Side-chain swaps in a minibinder against a phosphatidylethanolamine-binding protein

A phenylalanine on a loop of the Mucoromycota phosphatidylethanolamine-binding protein marked the site, beside a strand surface bearing leucine and methionine and bordered by acidic side chains. The starting design was a helical minibinder of 63 residues. All structures and effects on binding described here were computed, not measured.

Target sequence: MPLVTSDQAIESALRSDGIIPDIIDSIHQTTLLDVSFGDGKDVTLGNTLAVSETQHTPRVTFMSENPSDKYTLIMTDPDAPSRNEPRMREYRHWIVTNLSGSSPTEFAPSNLSQGTELTSYMGPAPPRGTGPHRYVFLLYKQSHGTNVDTLQQSLSSDRPGFRAKQFSSHGQLELVGANYFFAENK

Starting binder sequence: NDEAIKFLKKADPIFRKYFIIVLEYAKKNKSKEAKKRTKKALKFLKKFYRQIVAKAEKLKKQQ

Predicted starting complex, target first:
């Protein structure tokens, strides 16, 4: 069995489930993004989680070597109202800026309350009968001089029609990690 | 000892970096708290590796 590196596995997963190119063009992963809803309900590169299990903010863990680096986390659904007819692609579910990662020796969850929440957490709410939706977490390293006000001004008042690729490009954000799960309302 | 862990320590730049950091920390810090942090870090790396393997096997079966 051929062994794969973490960056090869992430890229293959994102391509296999169409996140490349539906949301992003490429990824150069430099950190591991762990997302957990607790009680063994972890996000694991395209697993299925129940809508009821994902209605609260998850714990988010990733390493940062430089403690002064800041990060933006986005949760987005490209499948609104369905994957077959995604007229409202993308639906933004969560955006938090100015997050810090864990030190290399602690692996502690990010303190989300110290970040700046540009879009409050909304758990998955896929319409009944629309099939599985992809709920995608994107972790970006902020450049020096990333301006939170400018990022806020680029957002519409409503959650539909979001474009993670355009938002990140506007803010000069570098994609460094990703993870995702499926959820469905039968 | 898992053969896949040995591979990732050698070939995966992210996994290798994490192992070097954890090993250097463990060499310099022998306290009970330091041993606890080391175990937590290794558990995190093993958890992530299991995610990678599971996904890779799923994708191979879909071919």

Each step made its swaps in the best binder so far, the incumbent, and was compared with it.

1. Step 1 swapped Tyr25 to Leu and Lys55 to Glu. Tyr25 had rested on target Thr105, while Lys55, on the binder's third helix, had formed a salt bridge with target Asp17 and hydrogen bonds to Tyr180 and the Leu45 backbone. Introducing the pair left predicted binding intact, and the starting design remained the incumbent. Leu25 still met Thr105, but Glu55 only lay against target Ala9 and Ala13. The lysine's polar network was apparently dispensable, unless Leu25 offset its loss.

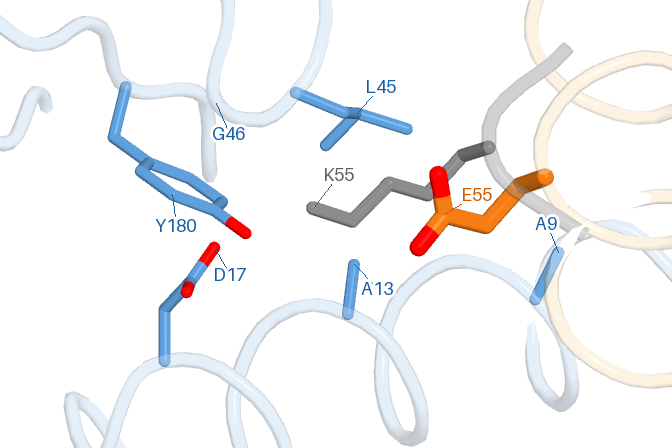
Lys55 to Glu near target Asp17, Leu45 and Tyr180, with the old side chain in gray, the new one in orange and target residues in blue. In every panel, a dashed line is a polar contact in that particular model; some don't hold up in repeat predictions, and the text doesn't count them.

2. Step 2 swapped Val22 to Leu on the second helix and Gln62 to Arg near the binder's end. The old residues had only grazed target Phe107 and Ser16, respectively. Carrying both, the binder was predicted to be no different from the incumbent, which stayed. Leu22 reached target Thr105 and Arg62 hydrogen-bonded to Ser16, peripheral additions that were probably too exposed to matter much.

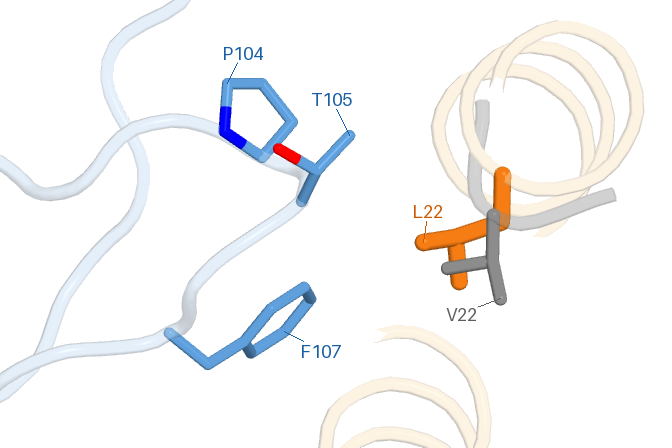
Val22 to Leu beside target Pro104, Thr105 and Phe107.

3. Step 3 swapped Asp12 to Glu and Phe44 to Ala. Asp12, in a binder loop, had hydrogen-bonded to target Ser6, and Phe44, on the third helix, had lain across target Leu32, Asp34, Thr61 and Phe107. This variant's predicted binding was far weaker than the incumbent's, and it was dropped. No reliable bound arrangement emerged. Removing the ring probably hollowed out the interface, although the longer Glu12 may have contributed.

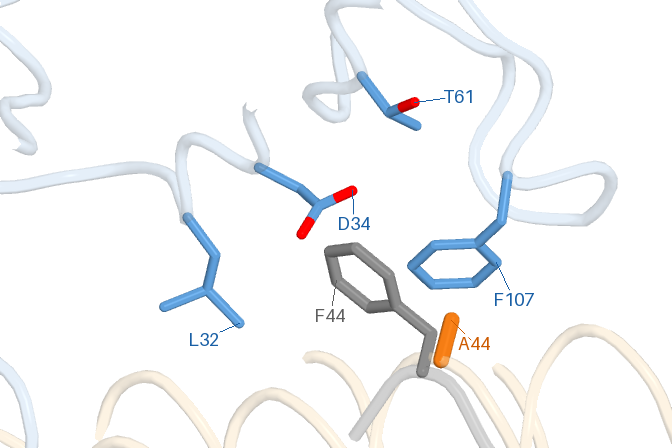
Phe44 to Ala, laid onto the earlier design's pose, with target Leu32, Asp34, Thr61 and Phe107.

4. Step 4 swapped Lys6 to Glu on the first helix and Ala11 to Gln in the following loop. Lys6 had no consistent partner, and Ala11 had brushed target Thr5. The pair was a predicted gain for binding and gave a new incumbent. Neither new side chain engaged the target any further, though binder Ile52 now touched target Ile10. The contacts did not explain the improvement.

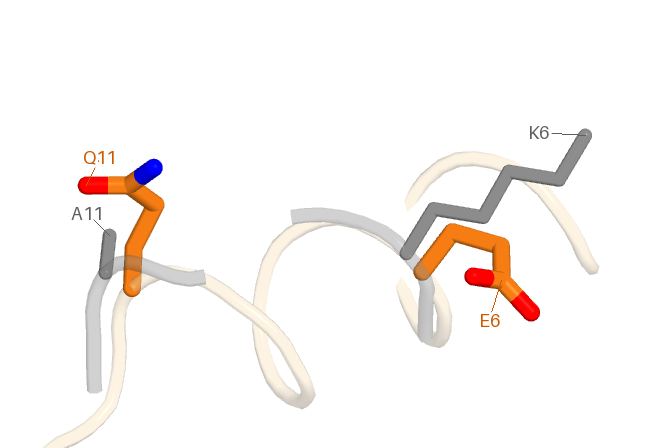
Ala11 to Gln and Lys6 to Glu, with no target residue close enough to be drawn.

5. Step 5 swapped Ile14 to Met and Arg37 to Met. Ile14, on the second helix, had sat against target Gln29, Thr30 and Leu32, and Arg37, on the third, had paired with target Glu106. Introducing the methionines lowered predicted binding, so neither was kept. Met14 added target Thr31, while Met37 lay along Thr105 and Glu106 without a salt bridge. The lost charge pair or the greater flexibility at position 14 could have outweighed the extra packing.

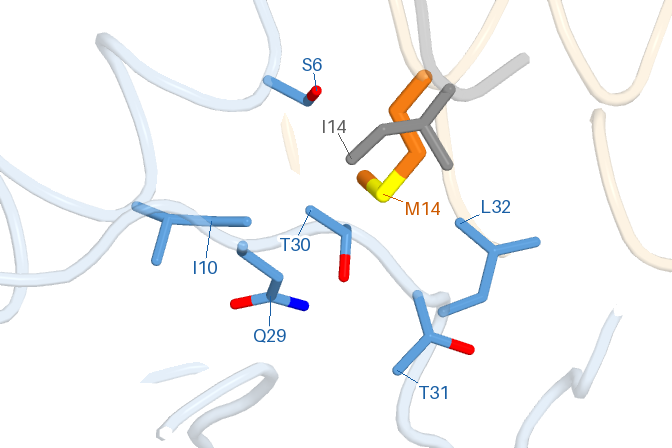
Ile14 to Met among target Gln29, Thr30, Thr31 and Leu32.

6. Step 6 swapped Gln11 to Val and Tyr25 to Ile. Gln11 had skimmed target Thr5, and Tyr25 had covered target Thr105. With these swaps the binder was probably weaker, in the model, than the incumbent, which stood. Val11 remained marginal, Ile25 moved to target Pro104, and binder Phe7 lost target Val4. Leucine at 25 had kept Thr105 in step 1, so the branched isoleucine may have fitted less well, but Val11 could equally have been responsible.

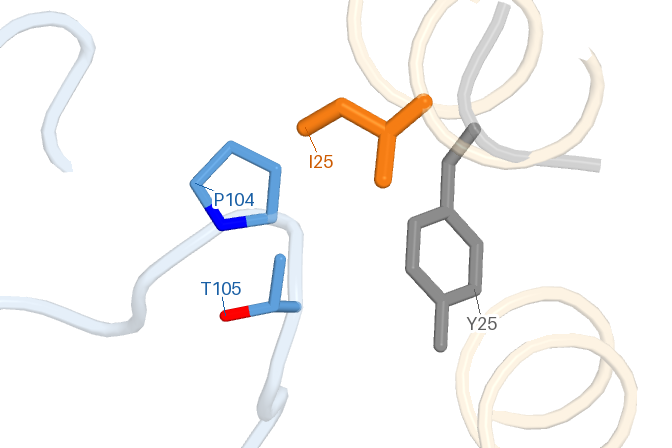
Tyr25 to Ile beside target Pro104 and Thr105.

7. Step 7 swapped Lys17 to Met on the second helix and Lys60 to Arg on the third. Lys17 had made a salt bridge with target Glu65, and Lys60 had touched target Met1. The variant's computed binding was weaker than the incumbent's, and it was set aside. Met17 hardly reached Glu65 and Arg60 found no lasting partner, though binder Val53 and Ala56 gained contacts at the start of the target chain. Removing the positive charge beside Glu65 was a plausible cost.

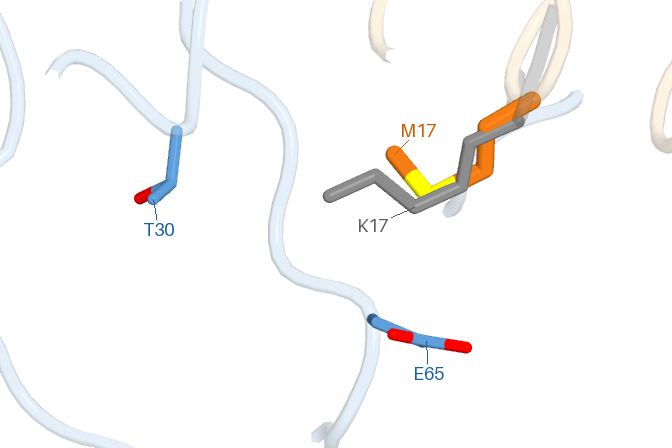
Lys17 to Met near target Thr30 and Glu65.

8. Step 8 swapped Lys40 to Arg and Phe48 to Tyr, both on the third helix. Lys40 had made no stable contact, and Phe48 had leaned on target Leu32. Together they were a modelled gain for binding, and the variant became the incumbent. Arg40 hydrogen-bonded to the backbone of target Phe107, Tyr48 retained Leu32, and binder Tyr18 gained a bond to the target Met63 backbone. Arginine's long reach and broad donor group may have secured the target loop, though the swaps were never separated.

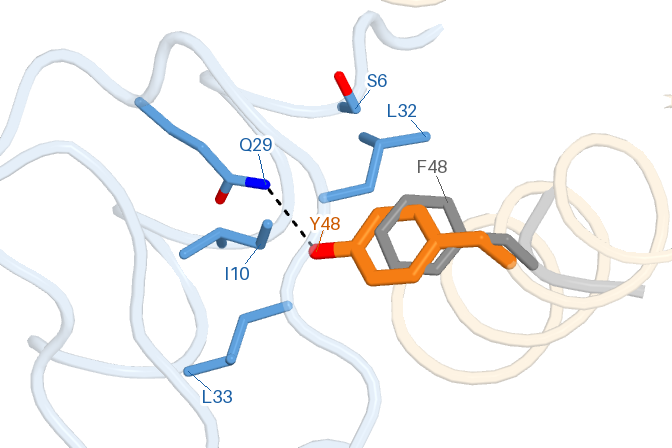
Phe48 to Tyr near target Gln29, Leu32 and Leu33.

9. Step 9 swapped Ile21 to Arg and Gln62 to Arg. Ile21, on the second helix, had nestled against target Glu65 and Pro104, while Gln62 had grazed target Ser16. Introducing the arginines reduced predicted binding, and the incumbent held. Arg21 kept Pro104 but made no salt bridge with Glu65, and Arg62 again bonded to Ser16. Since Arg62 had been tolerated in step 2, the likelier cause was a flexible, charged chain replacing a compact hydrophobic one at 21.

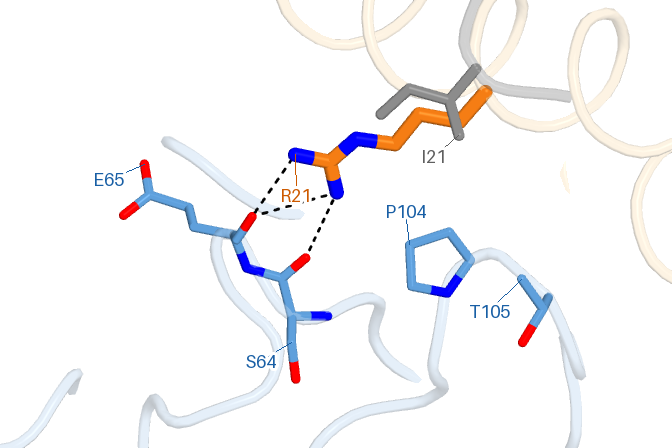
Ile21 to Arg beside target Ser64, Glu65, Pro104 and Thr105.

10. Step 10 swapped Arg37 to Tyr and Phe44 to Asn. Arg37 had lain along target Thr105 and Glu106, and Phe44 had spanned target Leu32, Asp34, Thr61, Met63 and Phe107. Carrying these, the binder was expected to be far weaker than the incumbent and was discarded. The model could not place it with confidence. A small polar amide probably could not cover that largely hydrophobic patch, echoing step 3, although Tyr37 was not tested alone.

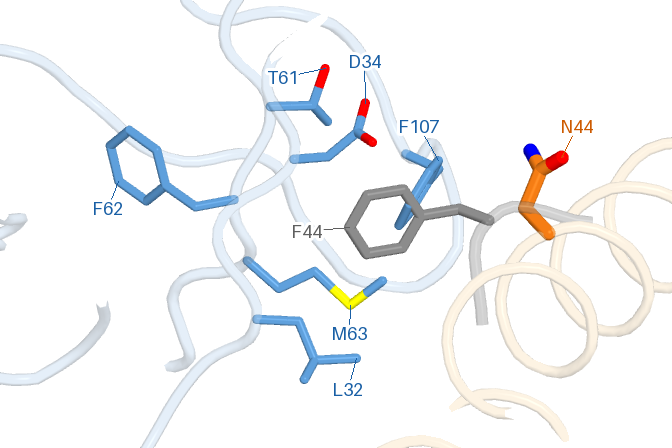
Phe44 to Asn facing target Leu32, Asp34, Thr61, Met63 and Phe107.

11. Step 11 swapped Phe7 to Leu and Lys9 to Ala on the first helix. Phe7 had touched target Leu3, and Lys9 had no regular partner. Predicted binding for this variant fell below the incumbent's, so it went no further. Leu7 met target Met1 instead, and Ala9 stayed clear. Binder Tyr18, Ile21 and Val22 lost contacts while others appeared around target Phe107, suggesting that the smaller residues had altered how the helices sat.

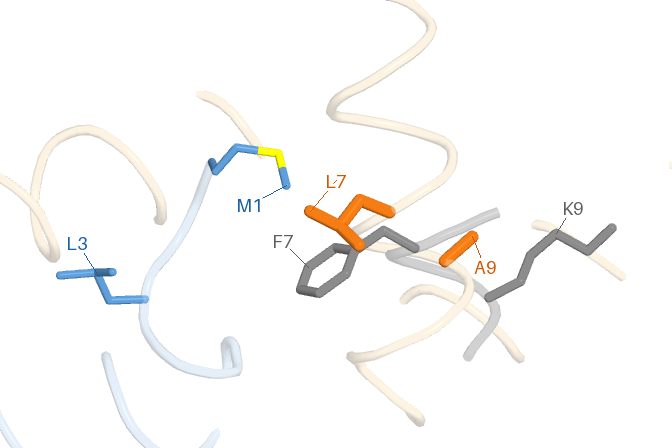
Phe7 to Leu and Lys9 to Ala, with target Met1 and Leu3.

12. Step 12 swapped Tyr18 to Phe and Gln62 to Arg. Tyr18, on the second helix, had packed against target Met63 and Pro104 and bonded to the Met63 backbone, and Gln62 had brushed target Ser16. The pair was binding-neutral in the prediction and was not adopted. Phe18 kept the packing and added target Thr31, while Arg62 bonded to Ser16. The ring at 18 seemed to matter more than its hydroxyl.

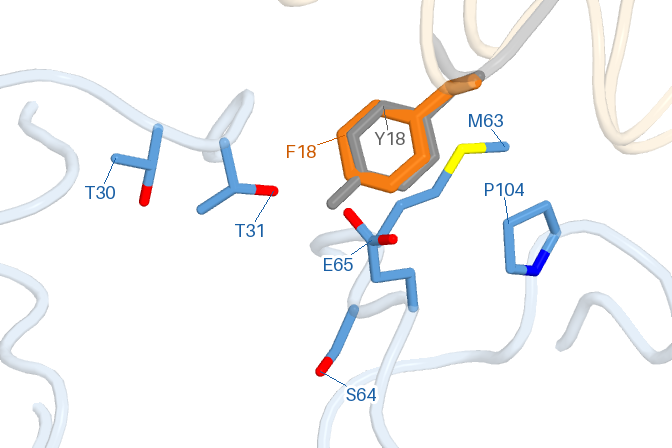
Tyr18 to Phe among target Thr31, Met63, Glu65 and Pro104.

13. Step 13 swapped Ile21 to Ala and Gln62 to Ile. Ile21 had contacted target Glu65 and Pro104, and Gln62 had been at the fringe of target Ser16. Introducing both lowered computed binding, leaving the incumbent in place. Ala21 touched only Pro104 and Ile62 had no steady partner, while binder Tyr18 and Val22 slipped off Pro104. Read with step 9, this suggested that position 21 needed hydrophobic bulk to seat the second helix.

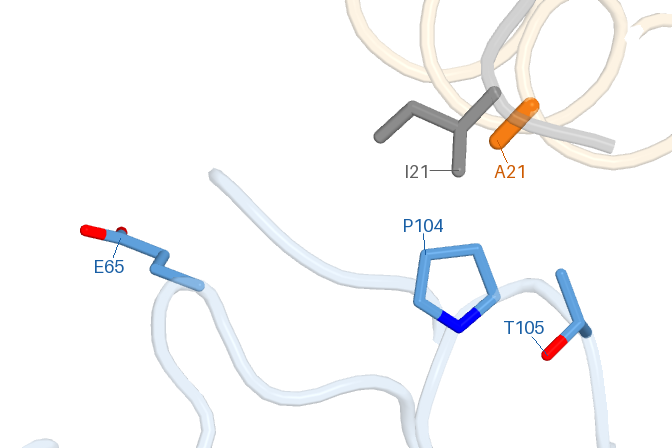
Ile21 to Ala near target Glu65, Pro104 and Thr105.

14. Step 14 swapped Phe7 to Tyr and Phe44 to Val. Phe7 had rested on target Leu3, and Phe44 had bridged the target's strands and Phe107. With both swaps, the binder was predicted to be far weaker than the incumbent and was rejected. Tyr7 added a bond to the Leu3 backbone, but Val44 reached only Phe107, and binder Arg40 lost its bond to that residue's backbone. Hydrophobicity at 44 was apparently insufficient without the ring's breadth.

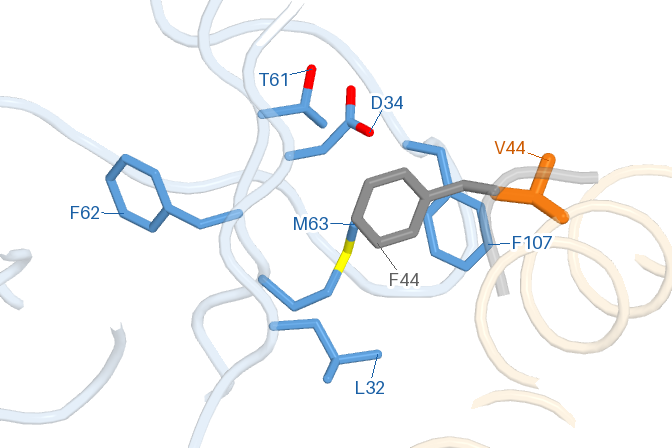
Phe44 to Val facing target Leu32, Thr61, Met63 and Phe107.

15. Step 15 swapped Pro13 to Ile and Tyr18 to Phe. Pro13, at the start of the second helix, had no persistent contact, and Tyr18 had engaged target Met63 and Pro104. This variant's predicted binding was stronger than the incumbent's, and it took over. Ile13 just reached target Thr5 and Ser6, while Phe18 spread over target Leu32, Met63, Ser64, Glu65 and Pro104. Binder Asp12 lost its bonds to Ser6. Because Phe18 had brought no evident gain in step 12, replacing the rigid proline may have let the ring settle more fully.

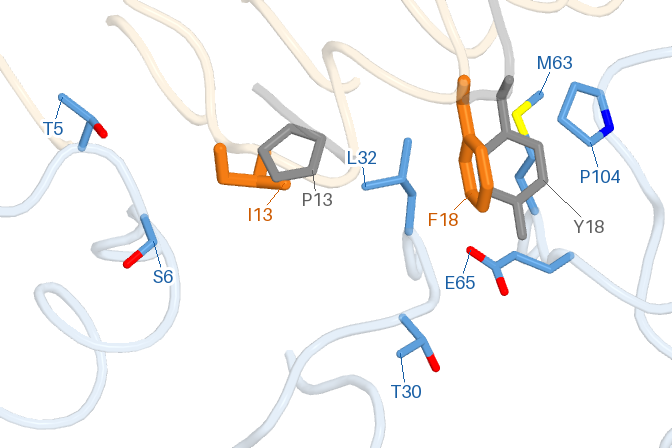
Tyr18 to Phe and Pro13 to Ile, with target Thr5, Ser6, Leu32, Met63 and Pro104.

16. Step 16 swapped Ile21 to Arg and Gln62 to Arg in the new incumbent. Ile21 had sat on target Pro104, and Gln62 had no stable partner. The pair was a large predicted loss for binding and was not retained. No dependable pose was found. The same swaps had cost less in step 9, so the altered second helix may have relied more heavily on Ile21.

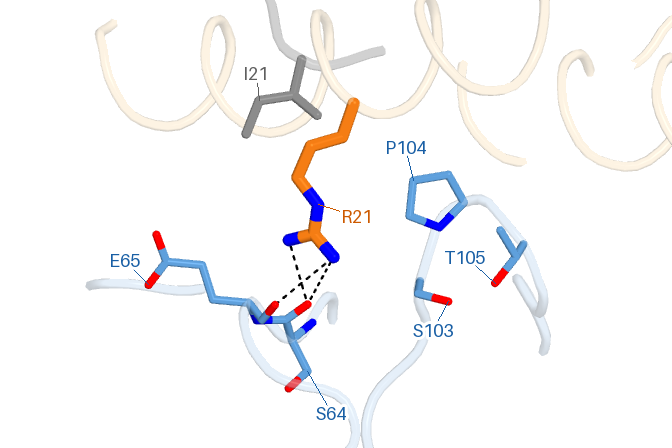
Ile21 to Arg near target Ser64, Glu65, Pro104 and Thr105.

17. Step 17 swapped Ile14 to Leu and Ile21 to Arg. Ile14 had met target Gln29 and Thr30, and Ile21 target Pro104. Introducing these sharply lowered predicted binding, and the incumbent survived. The binder shifted, with Leu14 adding target Leu32 and Arg21 bonding to the target Ser64 backbone, while binder Phe18 left Ser64, Glu65 and Pro104 for Thr30 and Thr31. Arg21 may have displaced the helix, although Leu14 could have shared the blame.

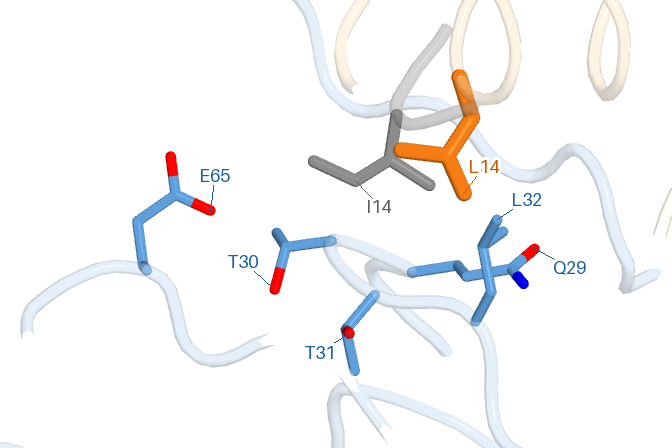
Ile14 to Leu among target Gln29, Thr30, Thr31 and Leu32.

The best design was that of step 15, with a confidently modelled interface and far better predicted binding than the start. It carried Lys6 to Glu, Ala11 to Gln, Pro13 to Ile, Tyr18 to Phe, Lys40 to Arg and Phe48 to Tyr.

Final binder sequence: NDEAIEFLKKQDIIFRKFFIIVLEYAKKNKSKEAKKRTKRALKFLKKYYRQIVAKAEKLKKQQ

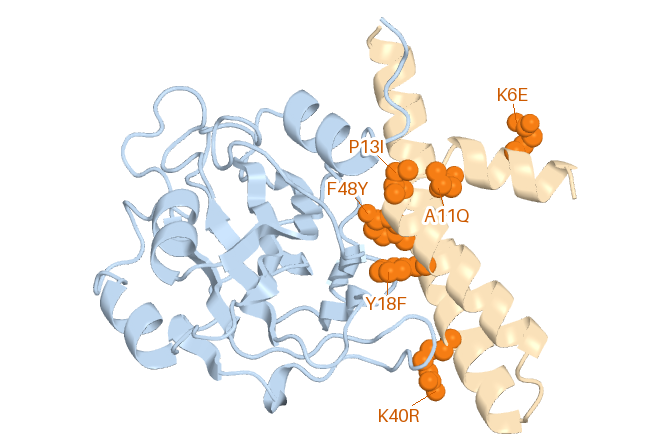
The final complex, with the target in pale blue, the binder in pale orange and side chains that differ from the start as orange spheres.

The predictions favored a hydrophobic core with polar edges, though every inference came from paired swaps. The core wanted a broad aromatic at binder position 44 over target Leu32, Met63 and Phe107, another ring at 18, and isoleucine at 21 against target Pro104. Around it, the favored design placed Tyr48 on target Leu32 with a hydrogen bond to Gln29, Ile14 against target Gln29 and Thr30, Arg40 at the target Phe107 backbone, and Lys17 opposite target Glu65. Binder Lys47, never varied, paired with target Asp34 and Asp42.

The predictions argued most strongly against small residues at 44 and arginine at 21, and more tentatively against alanine at 21 or removing the positive charges at 17 and 37. Extra hydrogen bonds at the margins, such as that from binder Arg62 to target Ser16, brought no predicted benefit that could replace core packing.